Designing a minibinder against a Saccharothrix CBM2 domain-containing protein

Target sequence: MITLTTTAAAAPAIGSSPVPAQVECRVEHTVTDFGFGFNALLKVTNTGPDPVTGWRVEFDLSPNAVIKTTFGGRFTSSSGHIQVNAPDWLPTLAPGRYANIGFNGSKPTGTGVTASNVTLDDVPCTT

Starting binder, 64 residues: LDELIKLAGKNPNIREIVEEFLEFERPFRREAERHPEGREPLERALAENEEAFEDAARQVLESQ

A model of the two together, with the target as the first chain:
């Protein structure tokens, strides 16, 4: 009976396979709190060596905040987990380029607004 | 902003960015102006939003 070696599952990803697009990113946040609502900008920079085409930015919006208007991408939700798809006018982020993602909306007075766990194509961005 | 509105007549991608930005900012400005406590933060946010808009348009022009 042949002994099973389970480490083979990792071998195709090391050195021998086509390198998937190496996605690396940095996010910068700007949030303005009005009490009744908020305005937020995320600047998500492609810090990796490869262009990212058809990009998708995702993040977790703080609870009870609701997005009303948006800029910089096609938002698919307005609360909770947010997904922003590349707009037609910015389909690709070349290395060093960035998406300017704007959103504003309402929140309970006395609460803050955060956008956490920011990813670019499922890769966590640094801050 | 005015320079990019002029370009919108010549460039469909710039036109789309301008239209998206106006739909983003107008309702926000309207709501914020109804709350006097928002004046100083509003001005700051509007300046930052305009910078983000101009950066977006610049990147489109450079990729054309």
């Amino acid at each position: 009976m042949i002994t099973l070696t389970t480490t083979a599952a990792a071998a195709p990803a090391i050195g021998s396979s086509p390198v998937p697009a190496q996605v690396e990113c940095r996010v910068e946040h700007t949030v303005t709190d009005f009490g009744f609502g908020f305005n937020a900008l995320l600047k998500v920079t492609n810090t990796g060596p490869d262009p990212v085409t058809g990009w998708r930015v995702e993040f977790d919006l703080s609870p009870n905040a609701v997005i009303k208007t948006t800029f910089g991408g096609r938002f698919t939700s307005s609360s909770g987990h947010i997904q922003v798809n590349a707009p037609d006018w910015l389909p690709t982020l070349a290395p060093g380029r960035y998406a300017n993602i704007g959103f504003n909306g309402s929140k309970p007075t006395g609460t803050g607004v955060t956008a956490s766990n920011v990813t670019l194509d499922d890769v966590p961005c640094t801050t | 902003l005015d320079e990019l509105i002029k370009l919108a007549g010549k460039n469909p991608n710039i036109r789309e960015i301008v239209e998206e930005f106006l739909e983003f900012e107008r309702p926000f400005r309207r709501e914020a102006e109804r709350h006097p406590e928002g004046r100083e933060p509003l001005e700051r946010a509007l300046a930052e939003n305009e910078e983000a808009f101009e950066d977006a348009a610049r990147q489109v022009l450079e990729s054309q």

The site on this CBM2 domain-containing protein is a face of strands and loops, with target Phe34 and Phe36 at one end, Thr32 and Asn39 nearby, and Phe71, Trp89 and Tyr98 toward the other. The binder covers it with its second and third helices. All structures and outcomes here are computed, not measured. Residues below belong to the binder unless introduced as the target's.

Does leucine in place of Gly38, which only grazes target Phe34, disrupt association?

Prediction: No, association is essentially unaffected. Leu38 reaches target Phe34 and Phe36, while Asn13 loses target Trp89. The starting sequence remains the working design.

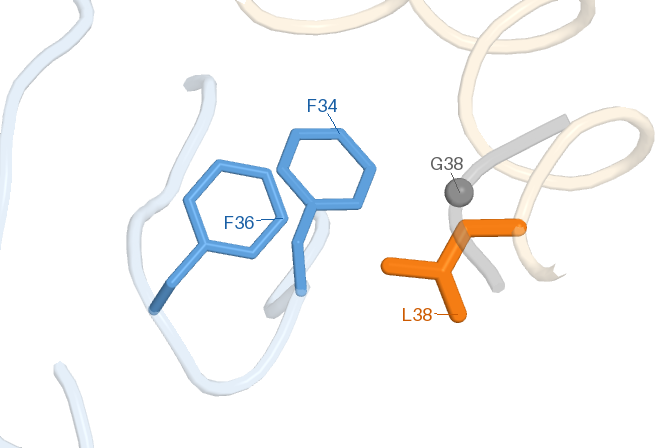
Leucine in place of Gly38 beside target Phe34 and Phe36, with the old side chain gray, the new orange and target residues blue. Dashes in these pictures mark polar contacts in a single prediction; the description keeps to bonds found in a majority of the models.

Could lysine in place of Glu23 and Glu31, leucine in place of Phe28 and glutamine in place of Glu48 boost predicted affinity? Glu23 grazes target Thr69, Glu31 meets target Phe36, Phe28 touches target Phe34, Asn39 and Asn104, and Glu48 meets target Thr30.

Prediction: Yes, they likely boost binding, and this candidate becomes the working design. Gln48 hydrogen-bonds to target Thr32, Lys31 keeps target Phe36, and Leu42 joins Leu28 against target Phe34. Better packing or less negative charge may help, but no mutation can be credited individually.

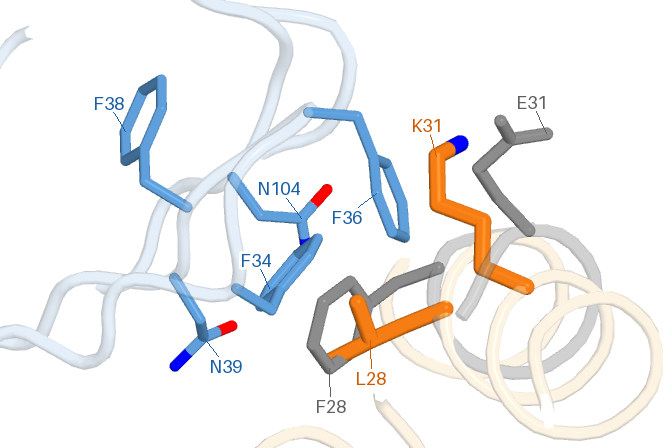
Leucine in place of Phe28 and lysine in place of Glu31, near target Phe34, Phe36 and Asn39.

Glu20 rests on target Phe71 and hydrogen-bonds to target Trp89 and the Gly72 backbone. Leu28 touches target Phe34 and Asn39, Arg44 brushes target Thr32, and Ala45 meets target Thr32 and Asn39. Does the modelled binder stick better with lysine, isoleucine, glutamate and valine in their respective places?

Prediction: No, binding worsens. Val45 keeps alanine's contacts, but Lys20 makes neither hydrogen bond. Its side chain cannot accept them as glutamate does, which may explain the decline.

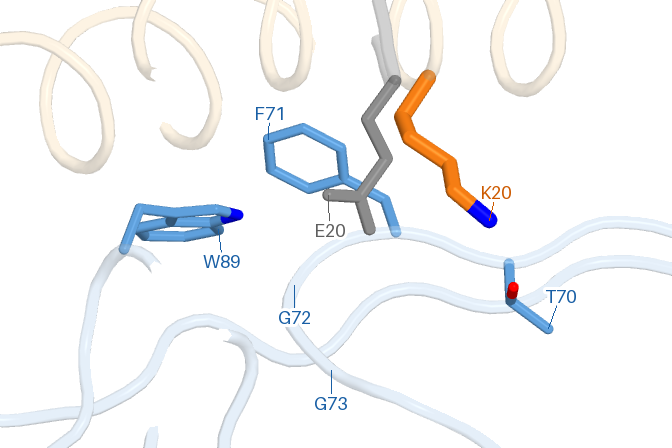
Lysine in place of Glu20, near target Phe71, Gly72 and Trp89.

Do threonine in place of Pro27, tryptophan in place of Leu28, asparagine in place of Pro41 and tyrosine in place of Phe53 disrupt association? The originals touch target Thr69, Phe34 with Asn39, Phe34, and Phe71, respectively.

Prediction: Yes, severely. Trp28 and Asn41 add hydrogen bonds, but Thr27 leaves the target and Glu20 loses its bond to target Trp89. The bulky tryptophan may shift the second helix.

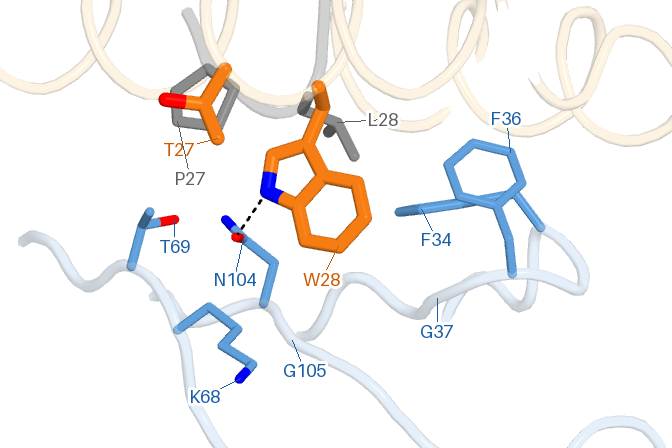
Tryptophan in place of Leu28 and threonine in place of Pro27, near target Phe34, Thr69 and Asn104.

Could histidine in place of Lys31, methionine in place of Leu42, aspartate in place of Ala45 and lysine in place of Asp55 raise predicted affinity? The first two sit on target Phe36 and Phe34, Ala45 meets target Thr32 and Asn39, and Asp55 hydrogen-bonds to target Tyr98 and Asn100.

Prediction: No, binding likely falls sharply. Asp45 bonds to target Thr32, but Gln48 no longer does, and Lys55 loses both of aspartate's bonds. Burying a charge at position 45 may add to the cost.

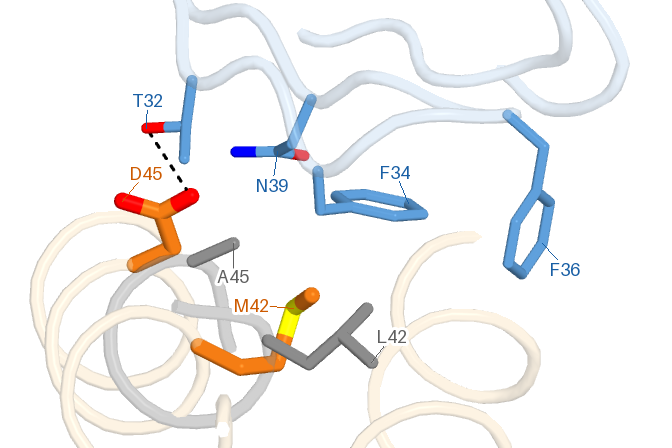
Aspartate in place of Ala45 and methionine in place of Leu42, near target Thr32, Phe34 and Asn39.

Does alanine in place of Pro27, which lies against target Thr69, make the modelled binder stick better?

Prediction: No, it makes binding worse. Ala27 keeps that contact, yet Glu20 loses its bond to target Trp89. Although alanine usually suits helices better, proline may shape this one to fit the site.

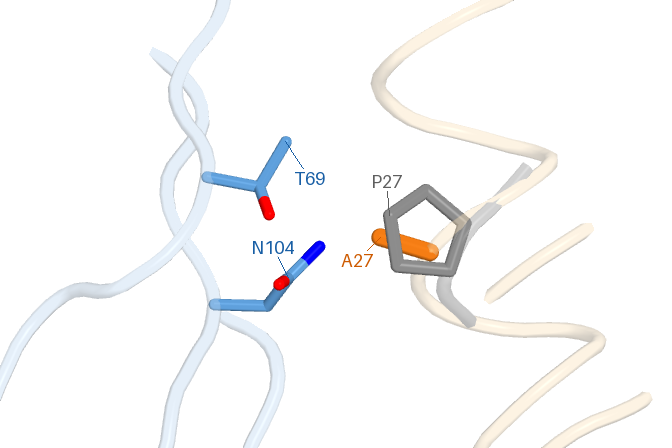
Alanine in place of Pro27, near target Thr69 and Asn104.

Does phenylalanine in place of Ala45, which nestles against target Thr32 and Asn39, disrupt association?

Prediction: Yes, greatly. Phe45 touches the same residues, but Leu42 loses target Phe34 and Phe53 loses target Phe71. The ring probably props the third helix away from the surface.

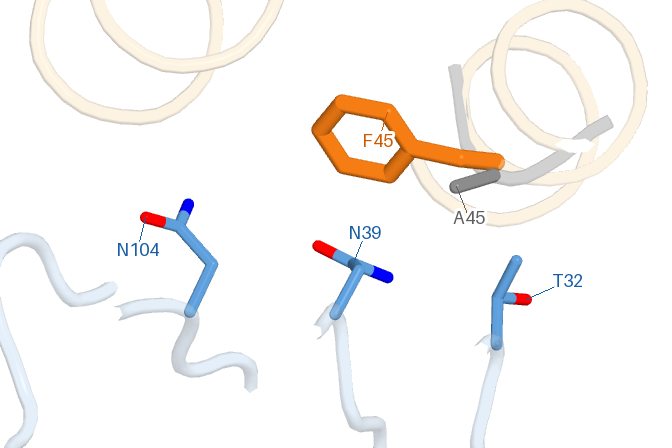
Phenylalanine in place of Ala45, near target Thr32 and Asn39.

Could leucine in place of Gln48, a hydrogen-bond partner of target Thr32, boost predicted affinity?

Prediction: No, binding likely stays level, and Gln48 is retained. Leu48 only skims target Thr30, Thr32 and Leu41, suggesting that the lost bond contributes little.

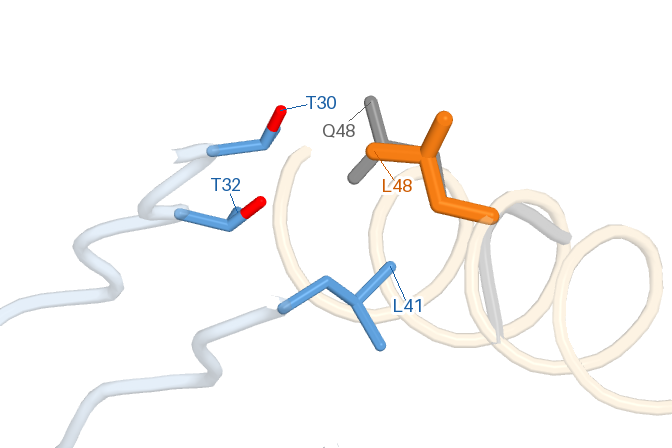
Leucine in place of Gln48, near target Thr30, Thr32 and Leu41.

Does the modelled binder hold better with arginine in place of Lys31, glutamate in place of Leu42, tyrosine in place of Ala45 and valine in place of Gln59? The first three cover target Phe36, Phe34, Thr32 and Asn39, while Gln59 hydrogen-bonds to target Arg97 and Tyr98.

Prediction: No, binding is far worse. No reliable bound arrangement emerges, so contacts cannot explain it. Crowding by Tyr45 is plausible, given the effect of phenylalanine there.

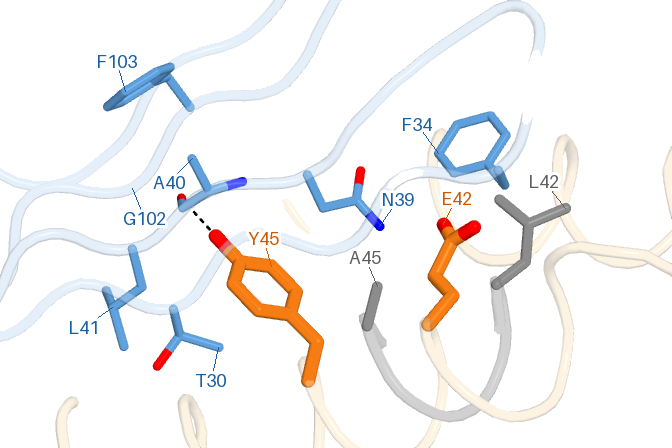
Tyrosine in place of Ala45 and glutamate in place of Leu42, with target Phe34, Asn39 and Leu41.

Phe24 spreads across target Thr69, Thr70, Phe71, Gly102 and Phe103. Leu42 touches target Phe34, Asn49 hydrogen-bonds to target Asn39, and Ala56 meets target Phe71 and Trp89. Do threonine, isoleucine, histidine and histidine in their respective places disrupt association?

Prediction: Yes, association weakens. Thr24 reaches only target Thr69, and His49 loses asparagine's bond, though His56 gains one to the backbone of target Asn100. Losing the broad aromatic contact is a likely contributor.

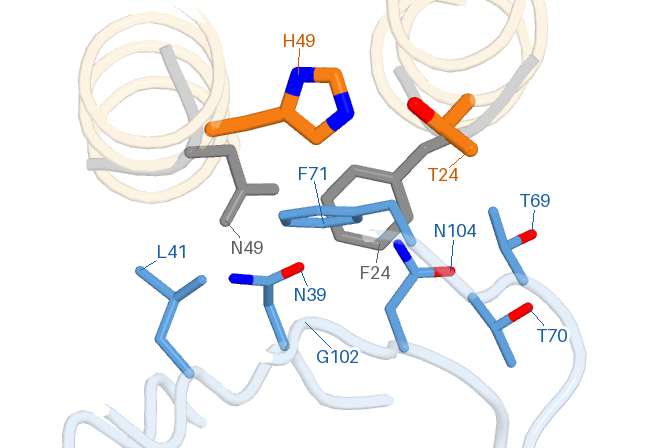
Threonine in place of Phe24 and histidine in place of Asn49, near target Asn39, Thr69 and Phe71.

Could glutamine in place of Phe24, isoleucine in place of Pro41, proline in place of Arg44 and serine in place of Ala56 increase predicted affinity? Phe24 and Ala56 both contact target Phe71, Pro41 touches target Phe34, and Arg44 brushes target Thr32.

Prediction: No, they likely reduce binding. Ser56 hydrogen-bonds to target Asn100, but Gln24 retains only target Thr69. The missing ring is again suspect, and Pro44 may strain its helix.

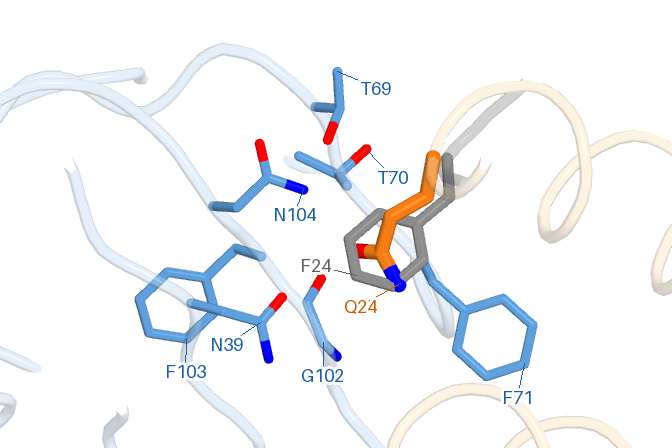
Glutamine in place of Phe24, near target Thr69, Phe71 and Phe103.

Does leucine in place of Gly38, which has no lasting target contact in the working design, make the modelled binder stick better?

Prediction: Yes, binding improves, and this candidate becomes the working design. Leu38 lies against target Phe34 and Phe36, while Phe24 and Leu28 gain target Asn104, the former with a backbone hydrogen bond. The same mutation is neutral in the starting sequence, so this hydrophobic contact appears to need support from the mutations adopted since.

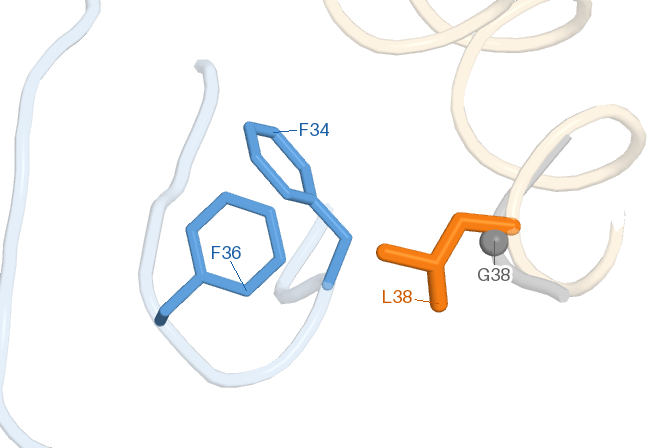
Leucine in place of Gly38, beside target Phe34 and Phe36.

Does arginine in place of Lys10, off the interface in the first helix, disrupt association?

Prediction: No, association is about the same, and Lys10 stays. Arg10 keeps the charge and also makes no regular target contact, which probably explains the tolerance.

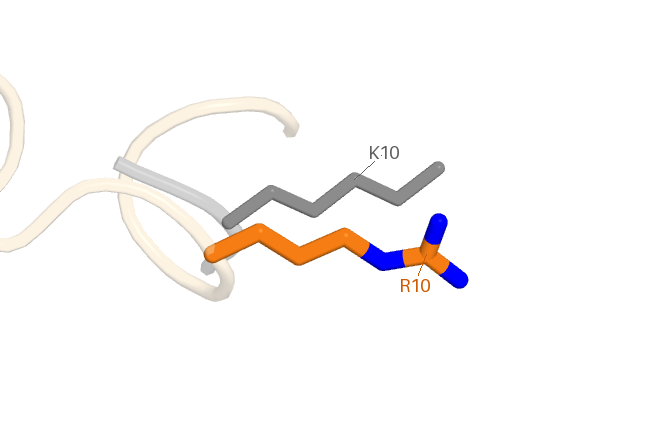
Arginine in place of Lys10, with no target residue close enough to draw.

Could leucine in place of Glu25, lysine in place of Gln48, histidine in place of Asn49 and isoleucine in place of Val60 boost predicted affinity? Glu25 is off the interface, Gln48 now only skims it, Asn49 bonds to target Asn39, and Val60 touches target Trp89.

Prediction: No, binding likely drops steeply. His49 keeps the bond and adds target Leu41, but Asn13, Ile17 and Leu28 lose target Trp89, Phe71 and Phe34, respectively. Both candidates containing His49 fare worse, so its bulk may unsettle the fit, though neither isolates it.

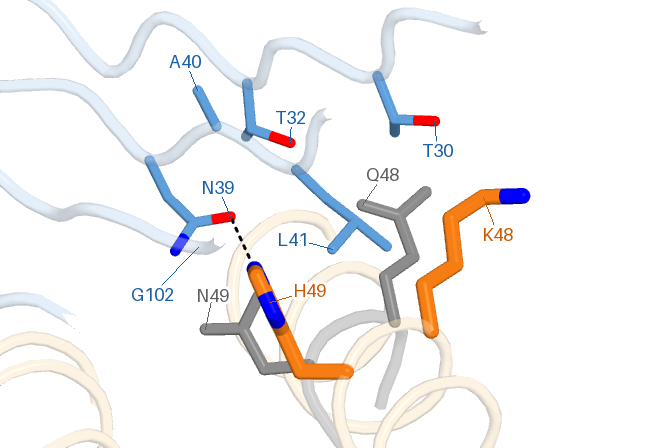
Histidine in place of Asn49 and lysine in place of Gln48, near target Thr30, Asn39 and Leu41.

Does leucine in place of Ala32, which has no consistent target contact, help the modelled binder stick?

Prediction: No, binding stays roughly where it is, and Ala32 remains. Leu32 finds no partner on the target, so its extra hydrophobic surface seems to go unused.

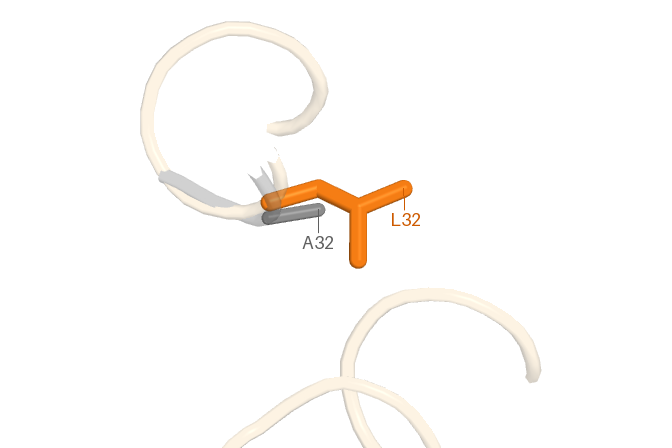
Leucine in place of Ala32, with no target residue in drawing range.

Does glutamate in place of Arg34, which lies outside the contact surface, disrupt association?

Prediction: No, association is largely unaffected, and Arg34 is kept. Glu34 also stays clear of the target, suggesting that charge matters little here.

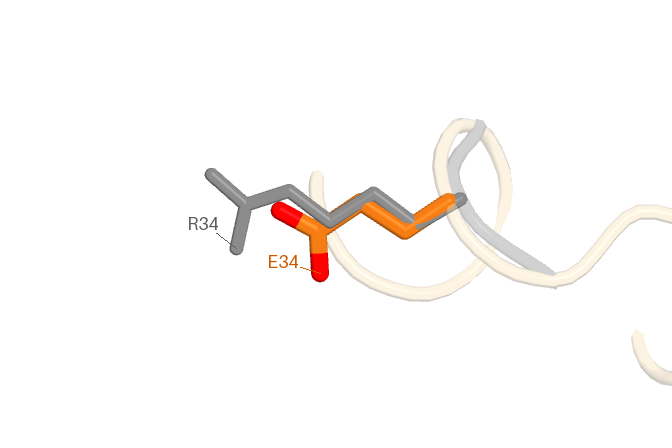
Glutamate in place of Arg34, with no target residue near enough to show.

Could phenylalanine in place of Glu20 and Leu28, tyrosine in place of Arg44 and asparagine in place of Ala56 raise predicted affinity? Glu20 bonds to target Gly72 and Trp89, Leu28 touches target Phe34, Asn39 and Asn104, Arg44 grazes target Thr32, and Ala56 meets target Phe71 and Trp89.

Prediction: No, binding is likely much weaker. Phe28 keeps leucine's contacts and Asn56 hydrogen-bonds to target Asn100, but Phe20 disengages, and Ile17 and Asn56 miss target Phe71. Losing glutamate's bonds probably contributes.

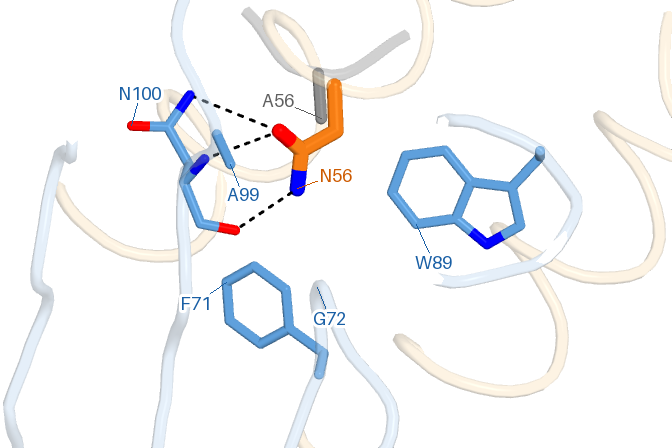
Asparagine in place of Ala56, near target Phe71, Trp89 and Asn100.

The best design overall carries Lys23, Leu28, Lys31, Leu38 and Gln48. It is predicted to bind far better than the start, with a confidently modelled interface.

Final sequence: LDELIKLAGKNPNIREIVEEFLKFERPLRRKAERHPELREPLERALAQNEEAFEDAARQVLESQ

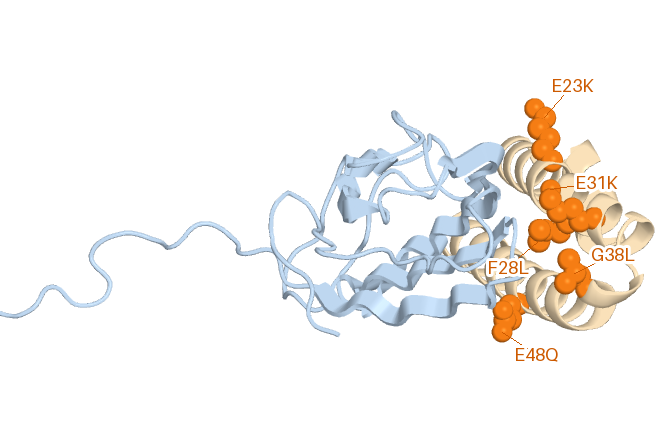
The final complex, with the target pale blue, the binder pale orange and side chains that differ from the start as orange spheres.

The predictions favor hydrophobic cover on both aromatic patches of the target. Leucines at 28, 38 and 42, together with Lys31, cover target Phe34 and Phe36, while Ile17, Phe21, Phe53, Ala56 and Val60 cover target Phe71 and Trp89. Single mutations support leucine at 38 in the right surroundings, proline at 27 and a small residue at 45. Combined mutations suggest, less firmly, keeping a hydrogen-bond acceptor at 20, an aromatic ring at 24, asparagine at 49 and alanine at 56.

The predictions disfavor bulk at 45, and possibly charge there, as well as new hydrogen bonds gained at the expense of existing packing. The mutations tried at 10, 32 and 34, away from the interface, make little predicted difference.